Researcher: The target is an SRPBCC family protein from Pseudonocardiaceae: MADGEPLVEVSAVVTTSPEAVWARVLQVLRGAGTGYVTLEVDEVRRAAAIQGGWWYRGEWRVDAVGDGARLTHRVRNVARRGRWAVPLANRLFIGYRQRVEREFAAFVADLPG

The starting binder is a nanobody, numbered sequentially along its chain: QLQLVESGGGLVQAGGSLRLSCTASGRVYAMGWFRQGPGKEREFVASIDRDGGNIYYADSVKGRFTISRDNAKNTLYLQMNSLKSEDTAVYYCAKVYPSLLPGSKPTVDSVDVWGKGTRVTVSS

A model of the two together, with the target as the first chain:
Amino acid sequence: MADGEPLVEVSAVVTTSPEAVWARVLQVLRGAGTGYVTLEVDEVRRAAAIQGGWWYRGEWRVDAVGDGARLTHRVRNVARRGRWAVPLANRLFIGYRQRVEREFAAFVADLPG
Amino acid sequence: QLQLVESGGGLVQAGGSLRLSCTASGRVYAMGWFRQGPGKEREFVASIDRDGGNIYYADSVKGRFTISRDNAKNTLYLQMNSLKSEDTAVYYCAKVYPSLLPGSKPTVDSVDVWGKGTRVTVSS
Repeated sequence: MADGEPLVEVSAVVTTSPEAVWARVLQVLRGAGTGYVTLEVDEVRRAAAIQGGWWYRGEWRVDAVGDGARLTHRVRNVARRGRWAVPLANRLFIGYRQRVEREFAAFVADLPG
Repeated sequence: QLQLVESGGGLVQAGGSLRLSCTASGRVYAMGWFRQGPGKEREFVASIDRDGGNIYYADSVKGRFTISRDNAKNTLYLQMNSLKSEDTAVYYCAKVYPSLLPGSKPTVDSVDVWGKGTRVTVSS
């Protein structure tokens, strides 16, 4: 099992407070009309994860930086079966990494502040 | 504060077409349409981001409805073709939060601002 490098990692430092960023992250994750299996929330660490049914694990973390925050998002391959096919399928679906980066940037740009 | 005003609703025969419009009072990154049928909860219909790169449809309308927007006019459109009686609802324009989960469709919990709604009635 490769626990090392995520498929995608993006982060941004924002002037929005950690509390406000965290509230928006939770609202969006809870509001997602997905077939996700599990939403994991750690209020103390301000960390969240969504576990899909096959390979997908998305992780979000909000850390305080001065009066603002650092939002980090990681996508990991956690498949037990067909694990090797996820990177191959991702290569065949042009722009997956770019889509994650674009959506992350849009989320950050919509934050208050 | 941001305001969203829908128009274009009305009475239409099954199989017919109708085009809804929604004018925003300011620029909005991601917008969408939701609807609430008689005795039902409000549900997602379609959404589109500012540059048209991410478009989502509810399965029940895919192939029949087309969402588009005119950023110069801050206006969102929904072209509804092949209308069915089950499409009868009040349709709401909405500003939605940008997604954090690729491939996920918005829900009512993704909405920042709601419009006032426009009624569509599809007669059989």

Modeller: None of these binders has been made or tested; all structures and binding effects are predictions.

Researcher: Is Y97P+K105P in the binder bad news for binding?

Modeller: Neither good nor bad, by prediction, so the starting design remains the current lead. Binder Y97 lies against target R24, Q27 and V28, while proline keeps only V28. Binder position 105 stays peripheral. New contacts, including a salt bridge from binder D112 to target R24, may compensate.

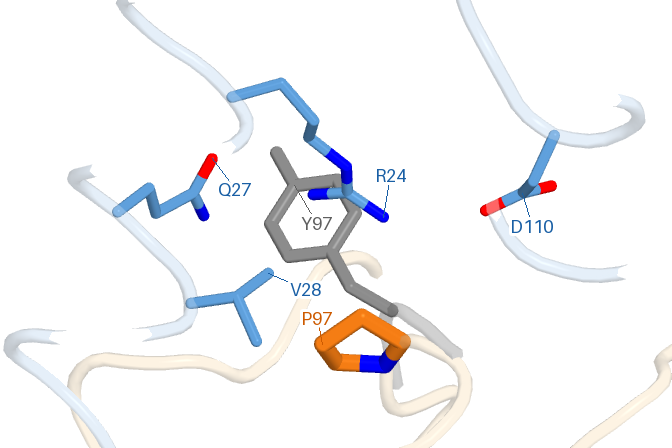
Y97P beside target R24, Q27 and V28, with the old side chain gray, the new one orange and target residues blue. Each close-up shows one of several predicted models, with close polar atoms joined by dashes; the text follows the consensus of the predictions, so the two can differ.

Researcher: True or false: V28T+S110D binds less well than the current lead.

Modeller: False; predicted binding is about equal, and the lead stays. Binder position 28 has no stable contact either way. Binder S110 and T107 both lose hydrogen bonds to the backbone of target G31, suggesting those bonds are dispensable.

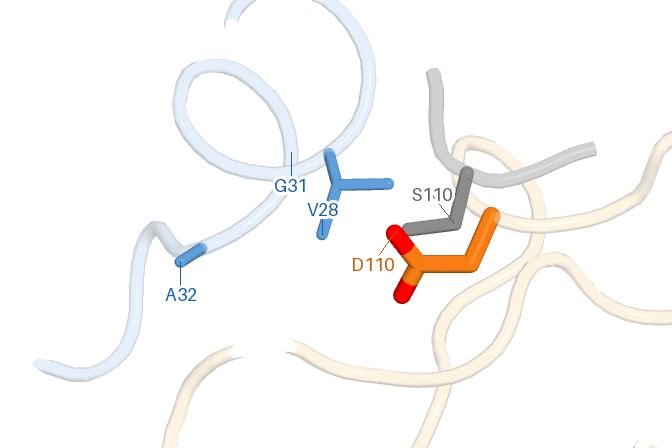
S110D near target V28, G31 and A32.

Researcher: Tell me if L100Y+D109T compromises binding.

Modeller: Yes, predicted binding suffers, and the mutant cannot be placed reliably. Binder L100 sits among target V25, V28, L29, W60 and F107, whereas binder D109 only grazes the surface. Tyrosine's hydroxyl may suit that greasy pocket poorly, though neither substitution is isolated.

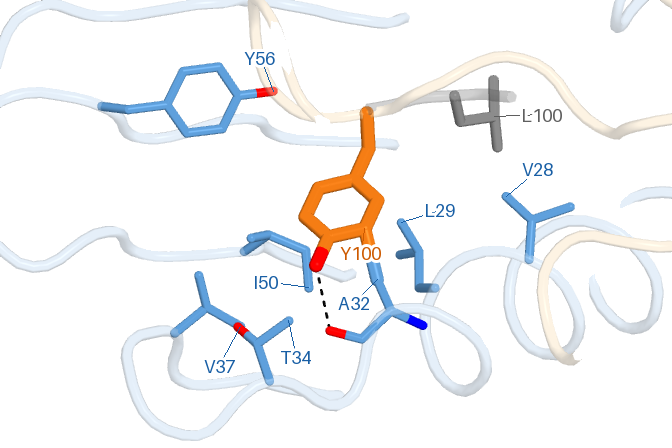
L100Y near target V28, L29, I50 and Y56.

Researcher: Give me a call on Y29T+S110D: keep, cut, or indifferent?

Modeller: Cut; modelled binding worsens, with no dependable pose. Since S110D is tolerated alongside V28T, suspicion falls on shrinking binder Y29, whose ring rests on target A106.

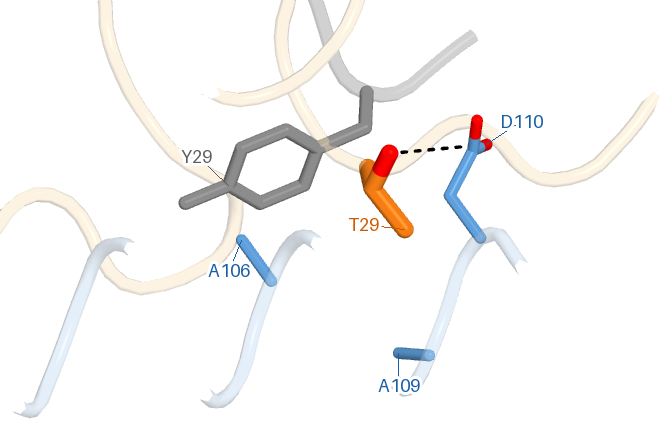
Y29T near target A106, A109 and D110.

Researcher: Is L100V+P106N+T107N bad news?

Modeller: Yes, it is predicted to bind less well, and its placement is uncertain. In the lead, binder P106 has no lasting contact and T107 bonds to target G31. Valine may underfill the pocket around binder L100, but the asparagines could also contribute.

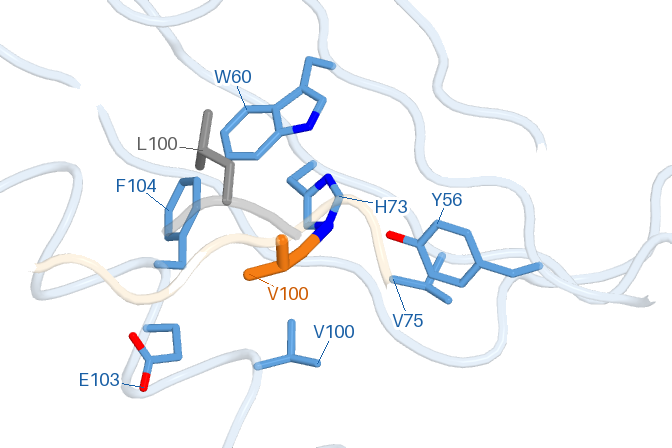
L100V near target Y56, W60, H73 and F104.

Researcher: True or false: D109H weakens binding.

Modeller: False; predicted binding improves, making this the current lead. Binder D109 only brushes target R30 and G31, while histidine settles against G31. Glycine leaves its backbone exposed, which plausibly suits a flat ring.

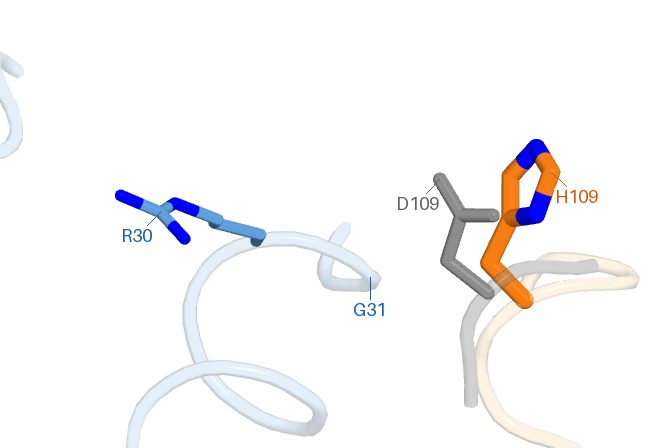
D109H beside target R30 and G31.

Researcher: Tell me if Y29K+K95Q+P102D compromises binding.

Modeller: Yes, severely in the prediction, leaving no trustworthy pose. The binder gives up the Y29 ring on target A106 and the K95 charge that pairs with target D110. Binder P102 has no steady contact but may stiffen its loop. The blame cannot be divided.

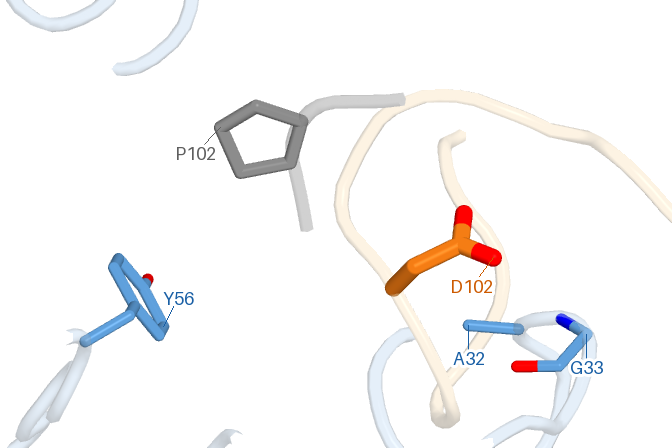
P102D laid onto the earlier design's pose, near target A32, G33 and Y56.

Researcher: Keep, cut, or indifferent on A30L+S104F?

Modeller: Keep; computed binding improves, and this becomes the current lead. Binder F104 rests on target A32, which serine barely reaches, while binder L30 makes no stable contact. Binder L100 trades target V25, V28 and L29 for target E103 and F104, adding a backbone hydrogen bond to target Y56. Either substitution could drive that reseating.

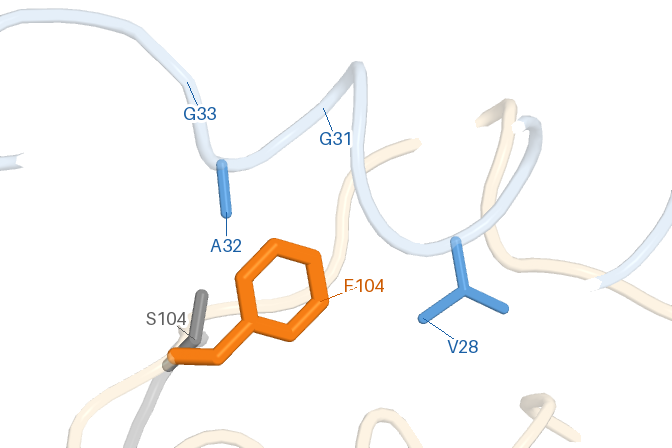
S104F near target G31, A32 and G33.

Researcher: Is L100N+P102Y+F104W bad news?

Modeller: Yes, very bad news for predicted binding, and no reliable pose emerges. Binder L100 nestles against target W60, H73, F104 and F107, where a polar amide probably fits poorly. The packing of binder P102 on target Y56, and binder F104 on target A32, may also suffer.

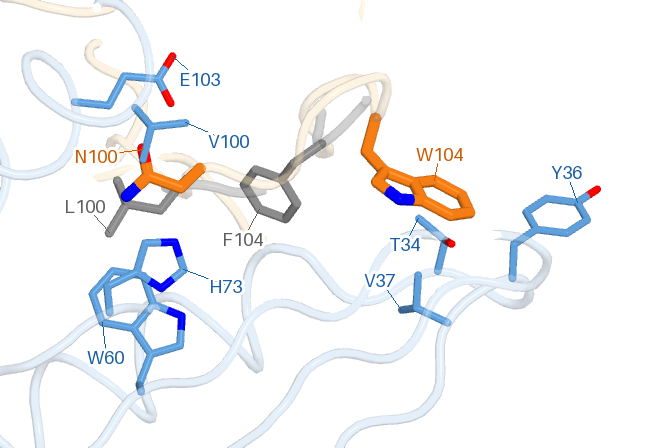
L100N+F104W near target Y36, V37, W60 and H73.

Researcher: True or false: R50W+V96R binds less well than the current lead.

Modeller: True, as modelled. Binder R50 sits near the like-charged target R102; tryptophan removes that repulsion but finds no steady partner. Binder R96 forms a salt bridge with target E103, where valine has no contact, and binder D49 pairs with R102. However, the pose shifts, separating binder N54 from target R99 and binder P98 from target A106. These contacts don't clearly explain the decline.

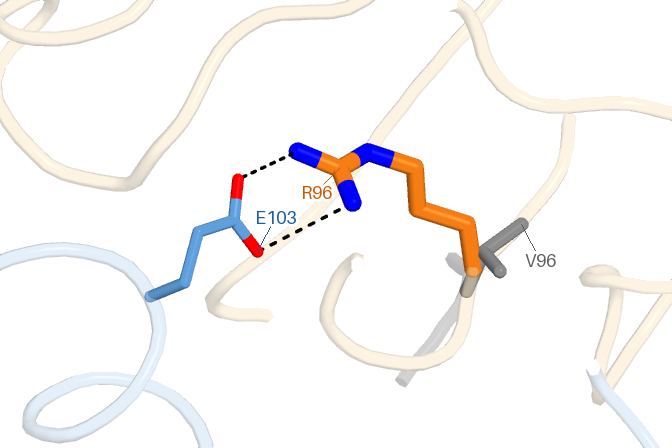
V96R beside target E103.

Researcher: Tell me if V96R+L100F+D112E compromises binding.

Modeller: It doesn't; predicted binding is far stronger, and this becomes the current lead. In a shifted pose, binder F100 lies against target W60, H73 and F104, as leucine does, and gains a backbone hydrogen bond to target Y96. Its ring plausibly fills this aromatic pocket better. Binder R96 again pairs with target E103, and the longer E112 reaches target R24, although it remains near the like-charged target D110. No substitution earns sole credit.

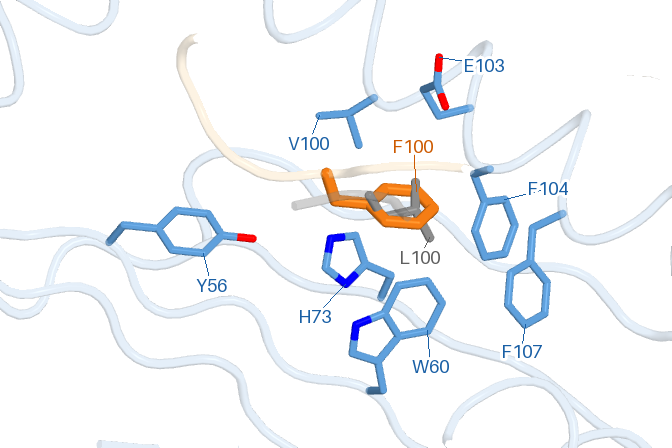
L100F among target Y56, W60, H73 and F104.

Researcher: What is your call on G53Y+F100L?

Modeller: Cut; expected binding falls sharply. Binder Y53 adds packing on target Q98 and R102 and a hydrogen bond to Q98, where glycine hardly touches. But binder L100 loses target H73, Y96, E103 and F104, keeping W60 and Y56. The pocket losses probably outweigh the surface gains.

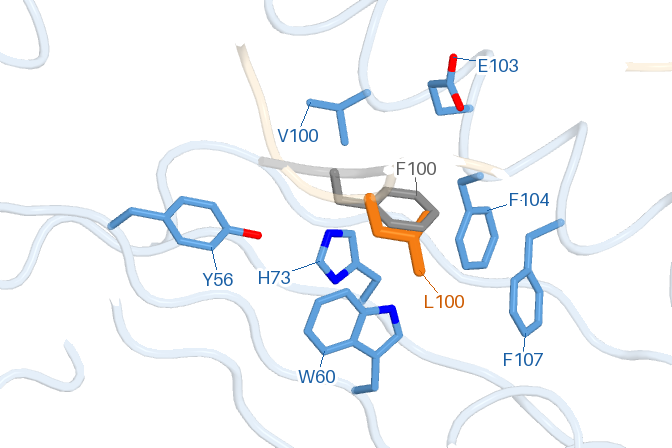
F100L among target Y56, W60, H73 and F104.

Researcher: Is G53R+N54L+R96I bad news?

Modeller: Yes, predicted binding is far worse. Binder L54 gains packing on target R99, but I96 cannot form the salt bridge to target E103, and binder R53 brings positive charge beside target R102. Poorer charge matching is the likely cause.

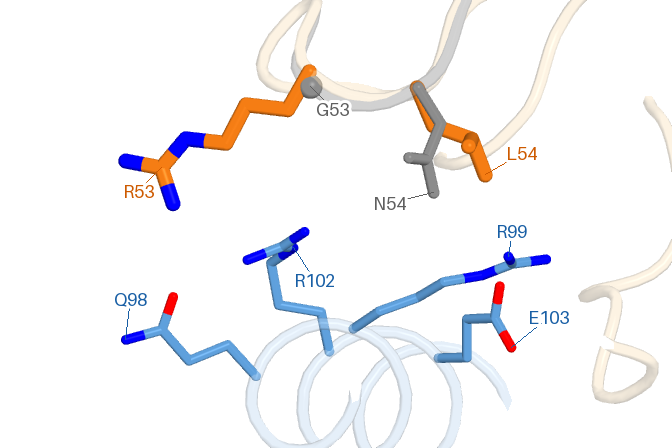
N54L+G53R near target Q98, R99, R102 and E103, with the old binder laid onto the new pose.

Researcher: True or false: N54Y+Y97I+F100V falls short of the current lead.

Modeller: True, by a wide predicted margin. Binder Y54 engages target R99, R102 and E103, which asparagine only skims. Yet binder I97 loses target G31, and binder V100 touches target L29 instead of the W60, H73 and F104 cluster. Again, extra surface contact seems unable to replace a filled pocket.

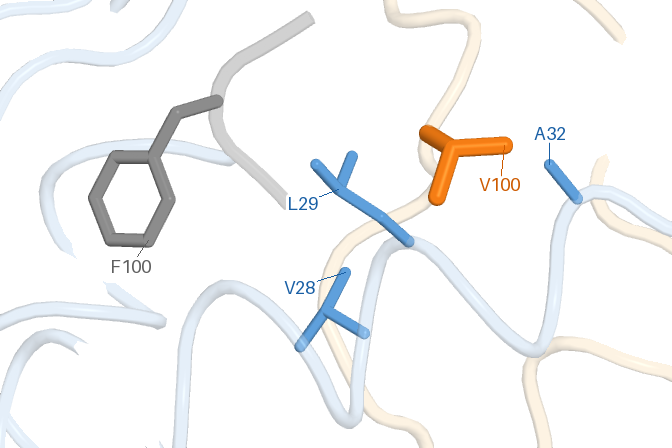
F100V near target V28, L29 and A32, with the old binder laid onto the new pose.

Researcher: Tell me if R50W+N54L+G103M compromises binding.

Modeller: It doesn't; modelled binding strengthens, giving a new current lead. From positions with little previous contact, binder W50 covers target R102 and A106, and binder L54 lies along target R99 and R102. Binder M103 stays marginal. Arginine's hydrocarbon stem and flat tip can support such packing. R50W and N54L each also occur in a losing mutant, so their value probably depends on the pose and accompanying substitutions.

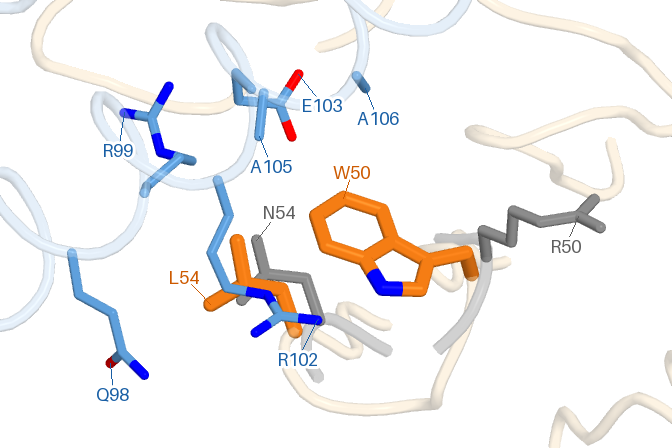
N54L+R50W near target R99, R102, E103 and A106.

Researcher: Keep, cut, or indifferent on W50R+F100L+L101I?

Modeller: Cut; predicted binding drops steeply. Binder R50 loses tryptophan's packing on target R102 and A106. Binder L100 touches target L29 and W60 but loses the rest of phenylalanine's contacts. Binder I101 keeps target Y56 while losing a backbone hydrogen bond to target R99. All three may contribute.

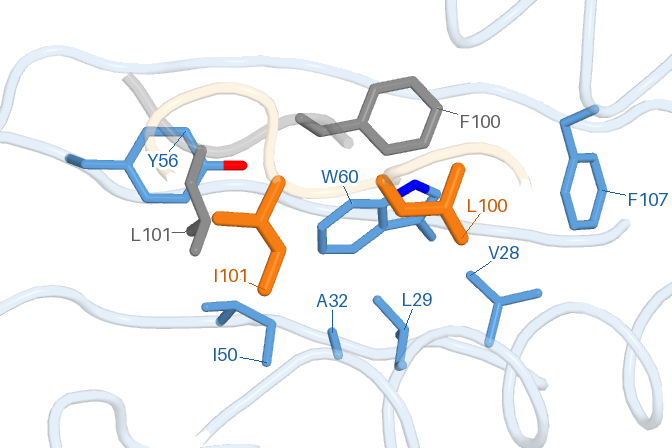
F100L+L101I near target L29, Y56, W60 and F107.

Researcher: Which design is best overall?

Modeller: The one carrying A30L+R50W+N54L+V96R+L100F+G103M+S104F+D109H+D112E, with a confidently modelled interface and far better predicted binding than the start: QLQLVESGGGLVQAGGSLRLSCTASGRVYLMGWFRQGPGKEREFVASIDWDGGLIYYADSVKGRFTISRDNAKNTLYLQMNSLKSEDTAVYYCAKRYPSFLPMFKPTVHSVEVWGKGTRVTVSS

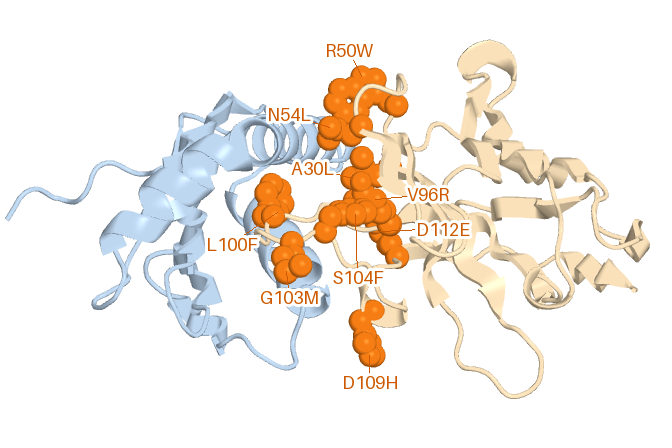
The whole final complex, with the target pale blue, the binder pale orange and side chains that differ from the start as orange spheres.

Researcher: What does this target want from a binder?

Modeller: The predictions favor phenylalanine at binder position 100, against target W60, H73 and F104. Its loop carries much of the interface: binder Y97 and P98 cover target V28, binder L101 and P102 meet target Y56, and backbone hydrogen bonds tie the loop to target R99.

They also favor complementary charges, pairing binder R96, K95 and E112 with target E103, D110 and R24 respectively, and binder D49 and D51 with target R102. Bulky binder residues Y29, L30, W50 and L54 cover the target helix from R99 to D110. Histidine at binder position 109 is the only gain shown in isolation, though it is not a main contact in the final complex.

The warnings come from combined substitutions, so they are less certain. The predictions disfavor smaller or more polar residues at binder position 100, losing the binder's Y29 ring or its K95 and R96 salt bridges, and placing positive charge beside target R102.